Researcher: The target is a DUF6894 domain-containing protein from Neorhizobium.

Target sequence: MQRFFFHINFTGKFITALEGVEFADLDAARNSALRAIRELAADSLAARAKFTLRSARICSEKGEVLAEIFVPEAIREMIPVDLL

Starting nanobody, numbered sequentially: QVQLQESGGGLVQAGGSLRLSCATSTHLKKLFAMAWFRQAPGKEREFVAVLFVALLVRDYANSVKNRFTISRDNAKNTVYLQMNSLKPEDTAVYYCAASRTDSDFDDPDEYENWGQGTQVTVSS

Predicted starting complex, target first:
């Protein structure tokens, strides 16, 4: 188990996590963030609400940036290429 | 339509601790965010803390960082605010708020669901 820190980038605001979350590895942390982002986006779309979440940045305990999940790319990957 | 009920307020000496609770009528995981705000007499309602439920991320107003902790109990559909090292300046009515969708988390006008508030009074 490794500890990862999720920093959240909203339009106009950046929130630095004060507490870490444990996952087996970076891929598990990345997949958890993807799932959460997609669920939140779906809920906002259904409610016709604005959606200001831009990215989730995954950092190590030492502060090293290990990955960043950008919301537009996460959503776009669910759309068949022939529909774009 | 989400009903919120605060409890746990009261009178406490400076330096003391209180834990506030906010029970919800829905499963917490159906919410985007749960937040605490406070309002002192003659002042605007101000942000205290937020929990982004799906992302397991917490944030705090600078004035309460390292003294207050937001947490949850999914089985009880309840969010908590642990308040330590209380100061007279923390005296206010504390409100919990919930949003089912993305919003400006520190703007009270962006929350559609509110509790009735619980009074916290910190004496010096």
């Amino acid at each position: 188990m490794q500890r990862f820190f999720f920093h959240i980038n909203f339009t106009g605001k950046f929130i630095t996590a004060l507490e870490g979350v444990e996952f087996a590895d970076l891929d598990a942390a990345r997949n958890s963030a993807l799932r959460a982002i997609r669920e939140l986006a779906a809920d906002s779309l259904a409610a016709r609400a604005k959606f200001t979440l831009r990215s989730a940045r995954i950092c190590s305990e030492k502060g090293e940036v290990l990955a960043e999940i950008f919301v537009p790319e996460a959503i776009r990957e669910m759309i068949p290429v022939d529909l774009l | 339509q989400v009903q919120l009920q605060e409890s746990g307020g009261g009178l406490v000496q400076a330096g003391g601790s209180l834990r506030l609770s906010c029970a919800t009528s829905t499963h917490l995981k159906k919410l985007f965010a749960m937040a605490w705000f406070r309002q002192a007499p003659g002042k605007e309602r101000e942000f205290v803390a937020v929990l982004f439920v799906a992302l397991l991320v917490r944030d705090y107003a600078n004035s309460v960082k390292n003294r207050f902790t937001i947490s949850r109990d999914n089985a009880k559909n309840t969010v908590y605010l642990q308040m330590n090292s209380l100061k007279p300046e923390d005296t206010a009515v504390y409100y919990c708020a919930a949003s089912r969708t993305d919003s400006d988390f520190d703007d009270p006008d962006e929350y559609e669901n509110w509790g009735q508030g619980t009074q916290v009074t910190v004496s010096s």

Modeller: All structures and binding changes here come from prediction, with nothing measured at the bench.

Researcher: Step one is p.Phe32Gly + p.Asp106Glu. The binder's Phe32 rests against target Phe10 and Leu40, and Asp106 forms a salt bridge with target Lys13. Is binding predicted to be more or less avid?

Modeller: About equally avid, so the starting design remains the parent, the best so far. Gly32 only grazes Leu40, while Glu106 keeps the bridge. New contacts, including binder Arg100 against target Asp43, may offset the missing ring.

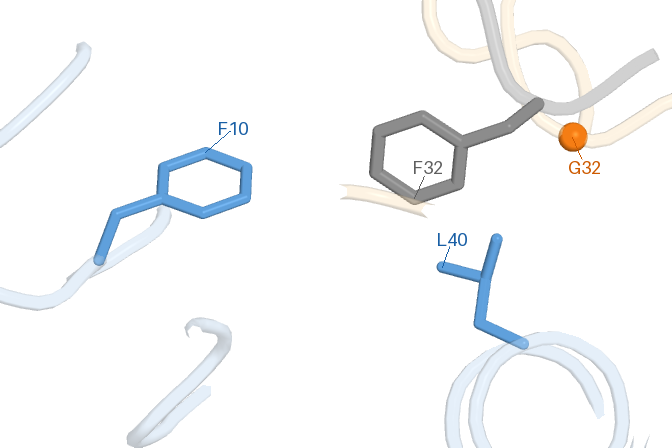
The p.Phe32Gly replacement beside target Phe10 and Leu40, with the old side chain gray, the new residue orange and target residues blue. Dashes in these pictures mark polar contacts in a single prediction; the discussion ignores those that don't recur across predictions.

Researcher: Leu55, in the binder's CDR2, lies against target Ile8 and Ala36. Is p.Leu55Gln expected to enhance or reduce affinity?

Modeller: It is expected to reduce it, and the parent stays. No reliable bound arrangement emerges. A polar amide probably suits these nonpolar neighbours poorly, since they offer no side-chain hydrogen bonds.

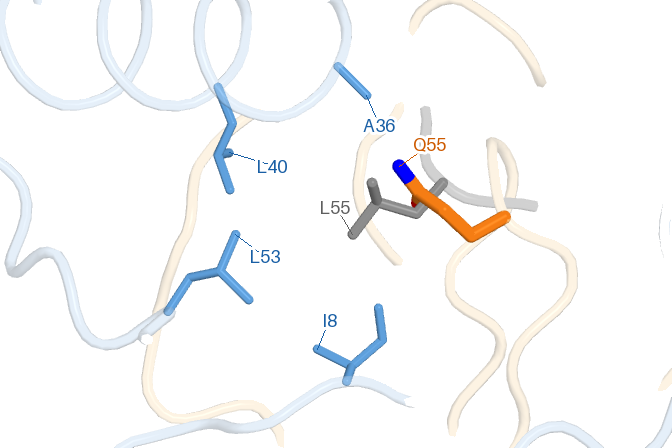
The p.Leu55Gln replacement with target Ile8, Ala36, Leu40 and Leu53.

Researcher: Is p.Phe52Asn + p.Leu56Lys + p.Phe105Ile worth it? On the target, Phe52 touches Phe10 and Ile15, Leu56 touches Val21, and Phe105 touches Lys13 and Ile15.

Modeller: Probably not; binding is predicted to fall, so the parent is kept. The binder's placement becomes uncertain. Putting polar or charged groups at two hydrophobic contacts is a plausible cause, though the three replacements cannot be separated.

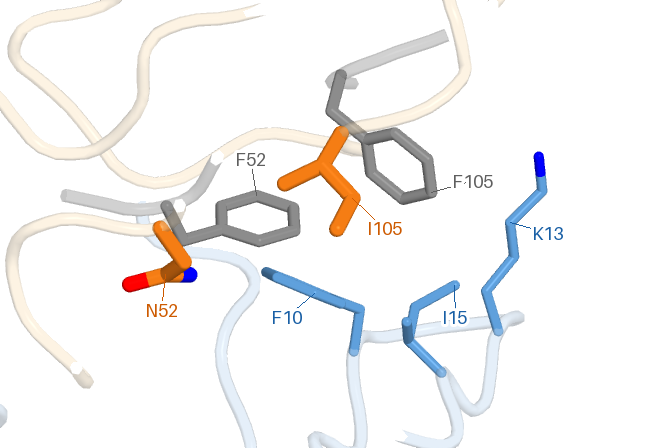
The p.Phe105Ile and p.Phe52Asn replacements with target Phe10, Lys13 and Ile15.

Researcher: In p.Ala54Arg + p.Asp104Gln, the original Ala54 just brushes target Ala36 and Leu40, and Asp104 has no stable contact. Which is modelled to bind more tightly, variant or parent?

Modeller: The variant, which becomes the parent. Arg54 lies along Leu40 and forms a salt bridge with target Asp43, while Gln104 skims target Lys50. Arginine's long stem and positive tip seem suited to this partly greasy, partly acidic helix, but Gln104 may contribute too.

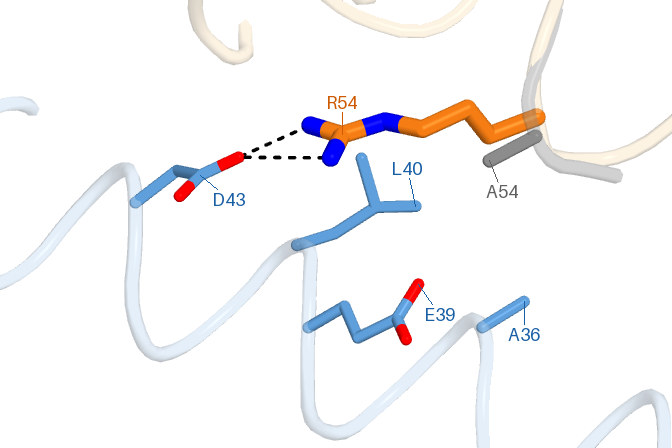
The p.Ala54Arg replacement with target Ala36, Glu39, Leu40 and Asp43.

Researcher: Should p.Phe32Thr + p.Gln104Phe be considered a gain-of-binding variant? Phe32 still meets target Phe10 and Leu40, and Gln104 is just within reach of Lys50.

Modeller: No, it is predicted to lose binding and is dropped. There is no trustworthy complex to inspect. Glycine was tolerated at 32 in another combination, so losing the ring is an incomplete explanation; threonine's branched shape or the bulky Phe104 could be responsible.

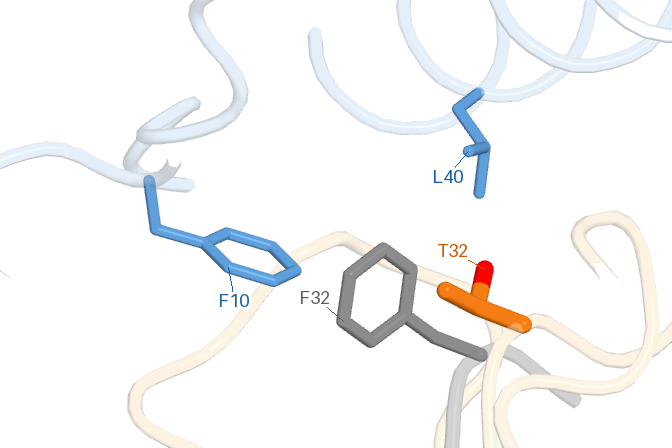
The p.Phe32Thr replacement with target Phe10 and Leu40.

Researcher: Val57 contacts target Ile8 and Ile15, and Arg58 pairs with target Glu19. Asp102, in CDR3, touches target Phe51 and Thr52 and hydrogen-bonds to Thr52 and the Leu53 backbone. How would p.Val57Thr + p.Arg58Pro + p.Asp102Glu fare?

Modeller: Likely better than the parent, by prediction, and all three carry forward. Thr57 hydrogen-bonds to the target's Phe6 backbone and touches Ile8 and Ala17. Pro58 gives up the salt bridge. Glu102 loses the Leu53 bond but keeps those to Thr52 and reaches target Phe10. Binder Leu56 also gains target Phe6 and Phe23. The added hydroxyl and longer acid may both help, though neither is isolated.

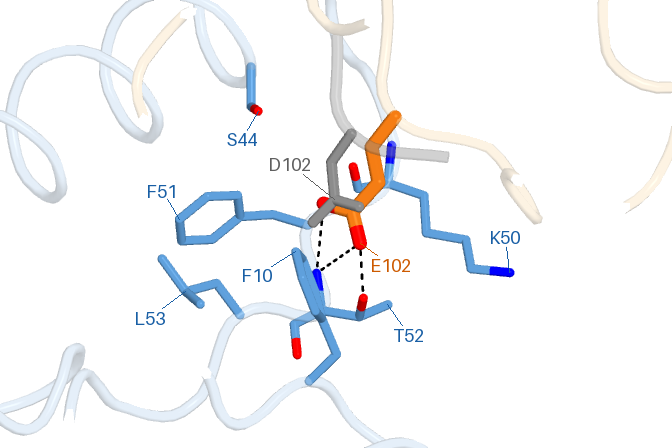
The p.Asp102Glu replacement with target Phe10, Ser44, Lys50, Phe51, Thr52 and Leu53.

Researcher: The binder's Phe105 leans on target Lys13 and Ile15. Does p.Phe105Leu bind more or less avidly?

Modeller: Much less avidly in the prediction, so Phe105 stays. Leu105 makes no lasting contact, and binder Leu56 loses target Phe6 and Phe23. With the loop in its present form, the smaller side chain apparently cannot reach what the ring covers.

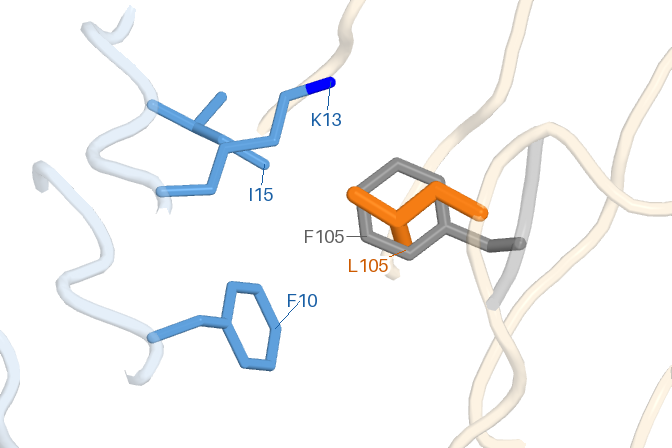
The p.Phe105Leu replacement with target Phe10, Lys13 and Ile15.

Researcher: On the target, Leu55 now meets Phe10, Leu56 meets Phe6, Val21 and Phe23, and Asp59 bridges to Lys13 and touches Ile15. Is p.Leu55Met + p.Leu56Trp + p.Asp59Glu expected to be enhancing or reducing?

Modeller: Expected to be strongly reducing, and it is discarded. The model cannot settle on a binding mode. Each replacement keeps its chemical class but is longer or bulkier, so crowding is a reasonable guess.

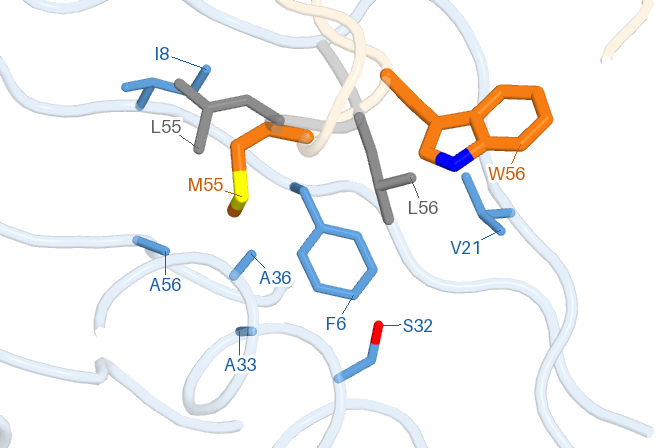
The p.Leu55Met and p.Leu56Trp replacements with target residues including Phe6, Ile8, Val21 and Ala36.

Researcher: What about p.Phe52Leu + p.Phe105Leu, worth it? Both rings touch target Ile15, with Phe52 also on Phe10 and Phe105 on Lys13.

Modeller: Probably not; a steep fall in binding is predicted, and the parent stands. No dependable complex appears. Leu105 alone already does badly on this parent, so this says little about Leu52 beyond its failure to compensate.

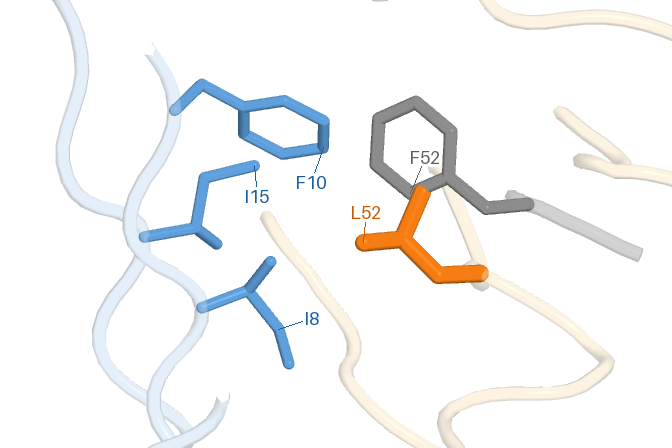
The p.Phe52Leu replacement with target Ile8, Phe10 and Ile15.

Researcher: Compare p.Pro58Met + p.Phe105Ile with the parent, where Pro58 grazes target Ile15 and Phe105 covers Lys13 and Ile15. Which binds more tightly?

Modeller: The parent is predicted to, and it stays. Met58 makes only glancing contacts, and Ile105 keeps Lys13 but loses Ile15. Binder Thr57 also slips off target Ala17. Thinner coverage of the target's strand may explain the drop, with either replacement contributing.

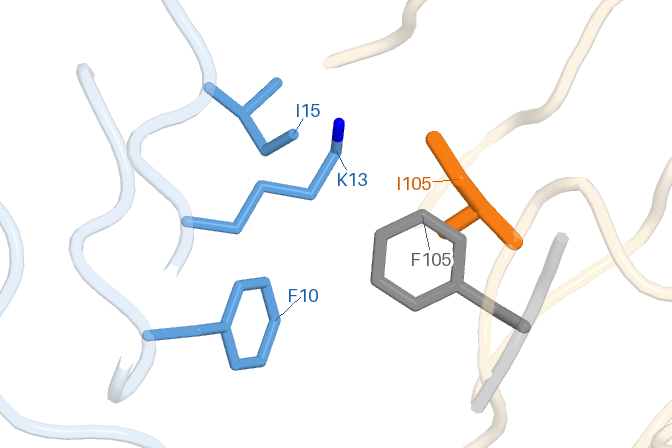
The p.Phe105Ile replacement with target Phe10, Lys13 and Ile15.

Researcher: Is p.Arg54Phe + p.Thr57Ile + p.Pro58Glu a gain-of-binding variant? Arg54 bridges to target Glu39 and Asp43 and lies along Leu40. Thr57 bonds to the Phe6 backbone, and Pro58 lightly touches Ile15.

Modeller: No, it loses a great deal of predicted binding and is set aside. Its docking is too uncertain to read. Phenylalanine cannot form those salt bridges and isoleucine has no hydroxyl, so lost polar pairing is a likely factor.

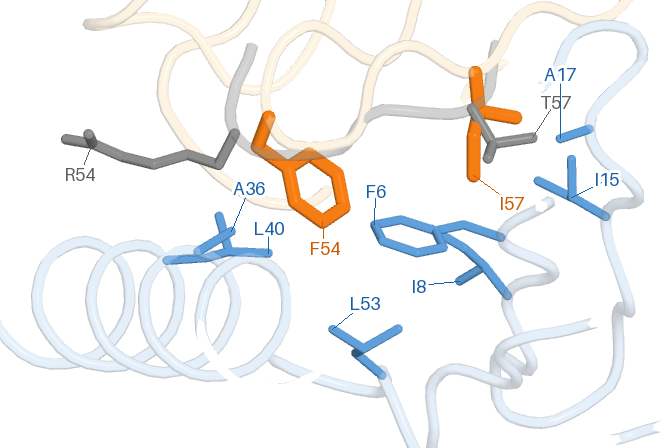
The p.Thr57Ile and p.Arg54Phe replacements with target residues including Phe6, Ile8, Ala36 and Leu40.

Researcher: Thr101, in the binder's CDR3, sits against target Ala49. Were the binder to carry p.Thr101Leu, how would it fare?

Modeller: It is predicted to bind better, and it becomes the parent. Leu101 contacts target Asp43 and Ala47 instead. The longer nonpolar side chain probably covers more of the helix surface. Contacts shift elsewhere, but this replacement alone accounts for the gain.

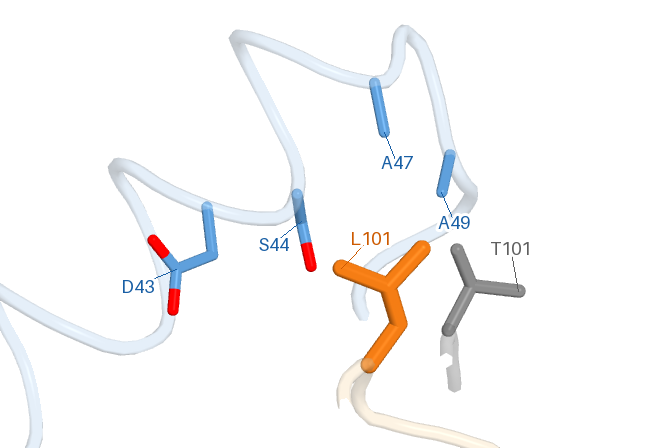
The p.Thr101Leu replacement with target Asp43, Ser44, Ala47 and Ala49.

Researcher: Is p.Thr57Arg + p.Asp106Leu more or less avid? Thr57 has its bond to target Phe6 and nestles against Ile8 and Ala17, while Asp106 now scarcely reaches Lys13.

Modeller: Far less avid, as modelled, so the parent is unchanged. No convincing bound structure results. Arginine may be too large for threonine's space, although removing the acid near Lys13 could also matter.

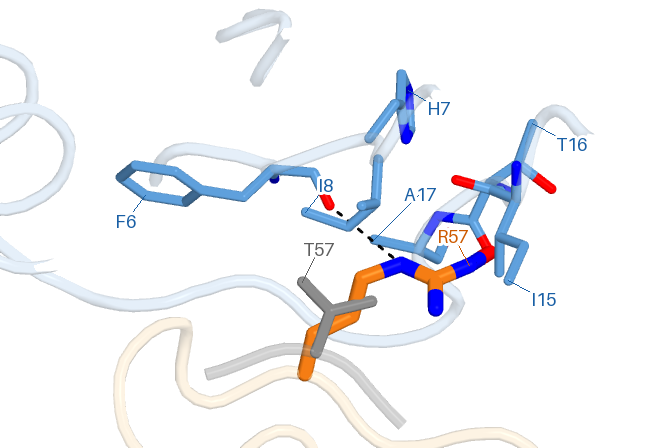
The p.Thr57Arg replacement with target Phe6, His7, Ile8, Ile15, Thr16 and Ala17.

Researcher: Is p.Phe32Ile + p.Asp106Glu expected to enhance or reduce affinity? Phe32 remains on target Phe10 and Leu40, with Asp106 at the fringe of Lys13.

Modeller: A sharp reduction is expected, and neither is kept. The complex is not reliably placed. Glu106 was tolerated alongside Gly32, which casts suspicion on isoleucine. Like threonine, it branches close to the backbone and may fit badly, but the parent has also changed since then.

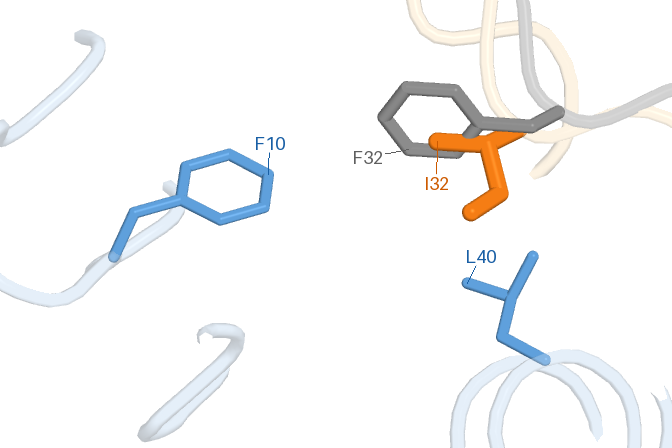
The p.Phe32Ile replacement with target Phe10 and Leu40.

Researcher: Is p.Phe52Leu + p.Ser103Pro + p.Phe105Leu worth it? Phe52 touches target Ile8, Phe10 and Ile15, Ser103 has no persistent contact, and Phe105 touches Phe10, Lys13 and Ile15.

Modeller: Probably, yes. A gain in binding is predicted, making this the parent. Leu52 keeps Ile8 and Phe10, Pro103 skims target Lys50, and Leu105 only brushes Lys13 and Ile15. Salt bridges appear from binder Asp59 to Lys13 and from binder Glu110 to Lys50. The same leucine pair did badly before Leu101 and Pro103 were present. Proline may hold CDR3 in a shape that needs the rings less, but Leu101 could matter as well.

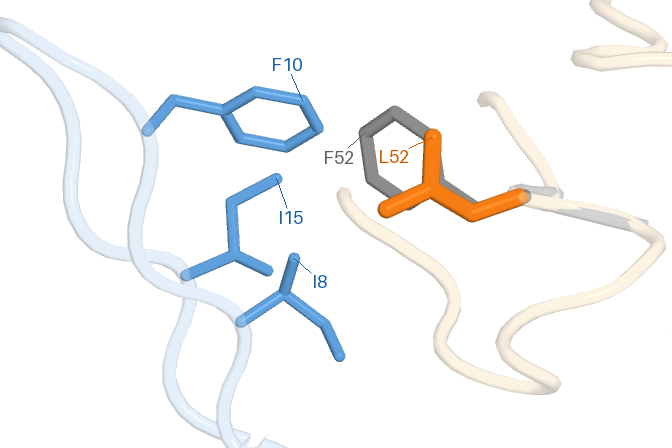
The p.Phe52Leu replacement with target Ile8, Phe10 and Ile15.

Researcher: Glu102 lies against target Phe10 and hydrogen-bonds to Thr52, and Glu110 pairs with Lys50. Which binds more tightly, p.Glu102Asn + p.Glu110Trp or the parent?

Modeller: The parent, by a wide predicted margin, so it stays. The variant has no well-defined position on the target. Shorter, neutral asparagine may miss Thr52, and tryptophan cannot make the salt bridge; either could explain it.

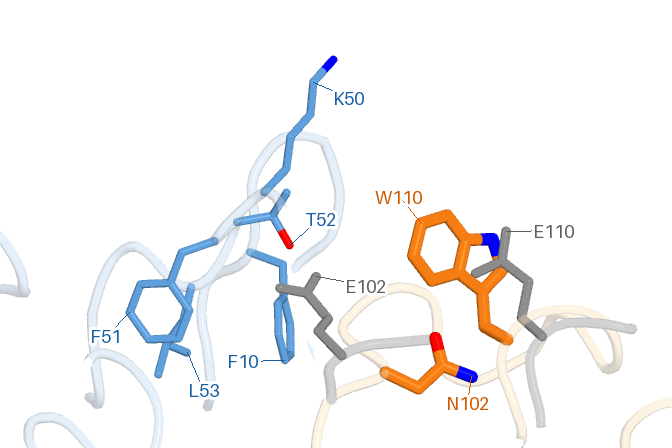
The p.Glu102Asn and p.Glu110Trp replacements with target Phe10, Lys50, Phe51, Thr52 and Leu53.

Researcher: Does p.Leu52Ile + p.Thr57Ile + p.Arg100Leu gain binding? Leu52 meets target Ile8 and Phe10, Thr57 bonds to the Phe6 backbone, and Arg100 grazes Asp43 and Ala47.

Modeller: No, a large loss is predicted, and it is not carried forward. Ile52 keeps only Phe10, and Leu100 has no stable contact. Ile57 touches target Phe6, Ile8 and Ile15 without the hydrogen bond, while binder Leu55 loses target Leu40 and Leu53. Extra hydrophobicity seems a poor substitute for that bond and fit, though the blame cannot be assigned.

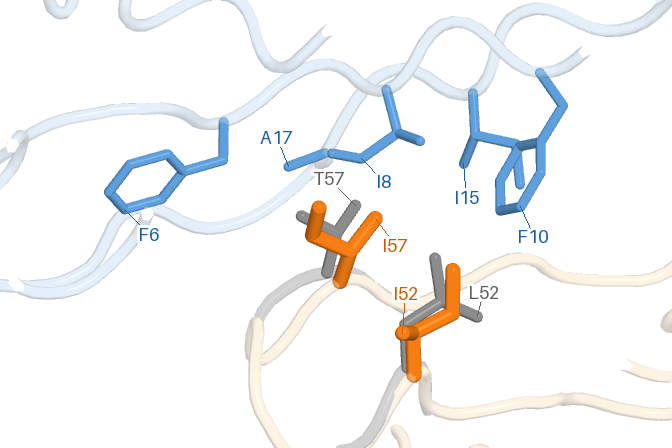
The p.Thr57Ile and p.Leu52Ile replacements with target Phe6, Ile8, Phe10, Ile15 and Ala17.

Researcher: How would p.Gln104Asp + p.Glu110Asp + p.Glu112Asp fare? Gln104 is marginally in contact with target Lys50, Glu110 bridges to it, and Glu112 has no regular partner.

Modeller: Likely on par with the parent in predicted binding, so the parent remains. Asp110 keeps the bridge, Asp104 still skims Lys50, and Asp112 stays clear. The flexible lysine can probably accommodate either acid.

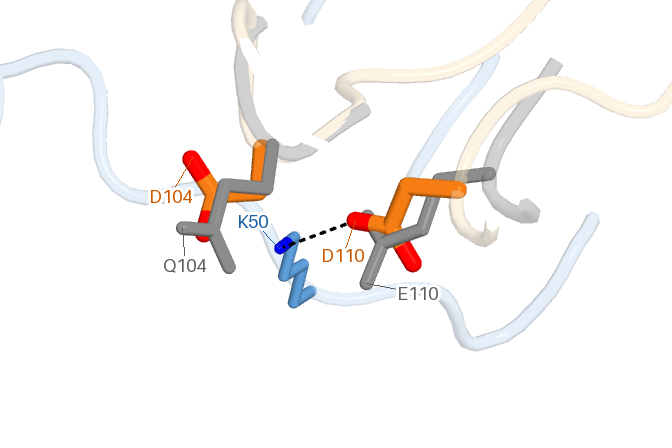
The p.Glu110Asp and p.Gln104Asp replacements with target Lys50.

Researcher: Which design comes out best overall?

Modeller: The one from step fifteen, with a confidently modelled interface and far better predicted binding than the start. It carries p.Phe52Leu + p.Ala54Arg + p.Val57Thr + p.Arg58Pro + p.Thr101Leu + p.Asp102Glu + p.Ser103Pro + p.Asp104Gln + p.Phe105Leu.

Its sequence: QVQLQESGGGLVQAGGSLRLSCATSTHLKKLFAMAWFRQAPGKEREFVAVLLVRLLTPDYANSVKNRFTISRDNAKNTVYLQMNSLKPEDTAVYYCAASRLEPQLDDPDEYENWGQGTQVTVSS

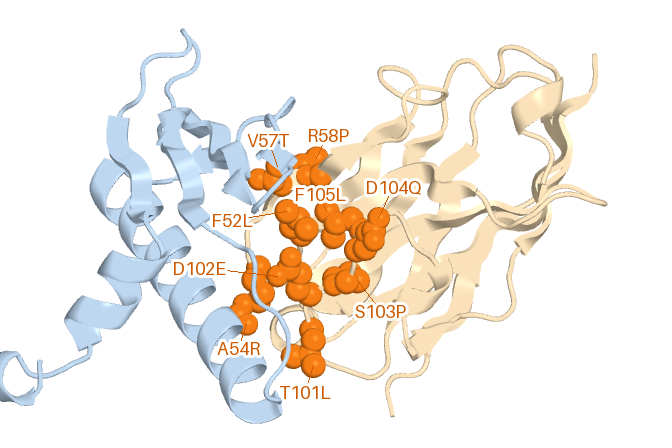
The whole final complex, with the target pale blue, the binder pale orange and side chains that differ from the start as orange spheres.

Researcher: What does this target want from a binder?

Modeller: The predictions favor a hydrophobic centre, with binder Phe32, Leu52, Leu55 and Leu56 covering target Ile8, Phe10, Val21, Phe23, Leu40 and Leu53, and Leu101 against the helix at Ala47. Around it they favor matched polar partners: Arg54 by the target's acidic Glu39 and Asp43, a small hydroxyl at 57 for the Phe6 backbone, Glu102 for Thr52, and acids at 59 and 110 for Lys13 and Lys50.

They disfavor glutamine at 55 and, less certainly because replacements came together, threonine or isoleucine at 32, lysine or tryptophan at 56, and isoleucine or arginine at 57. Shrinking Phe105 is favored only in combination with Leu52, Leu101 and Pro103.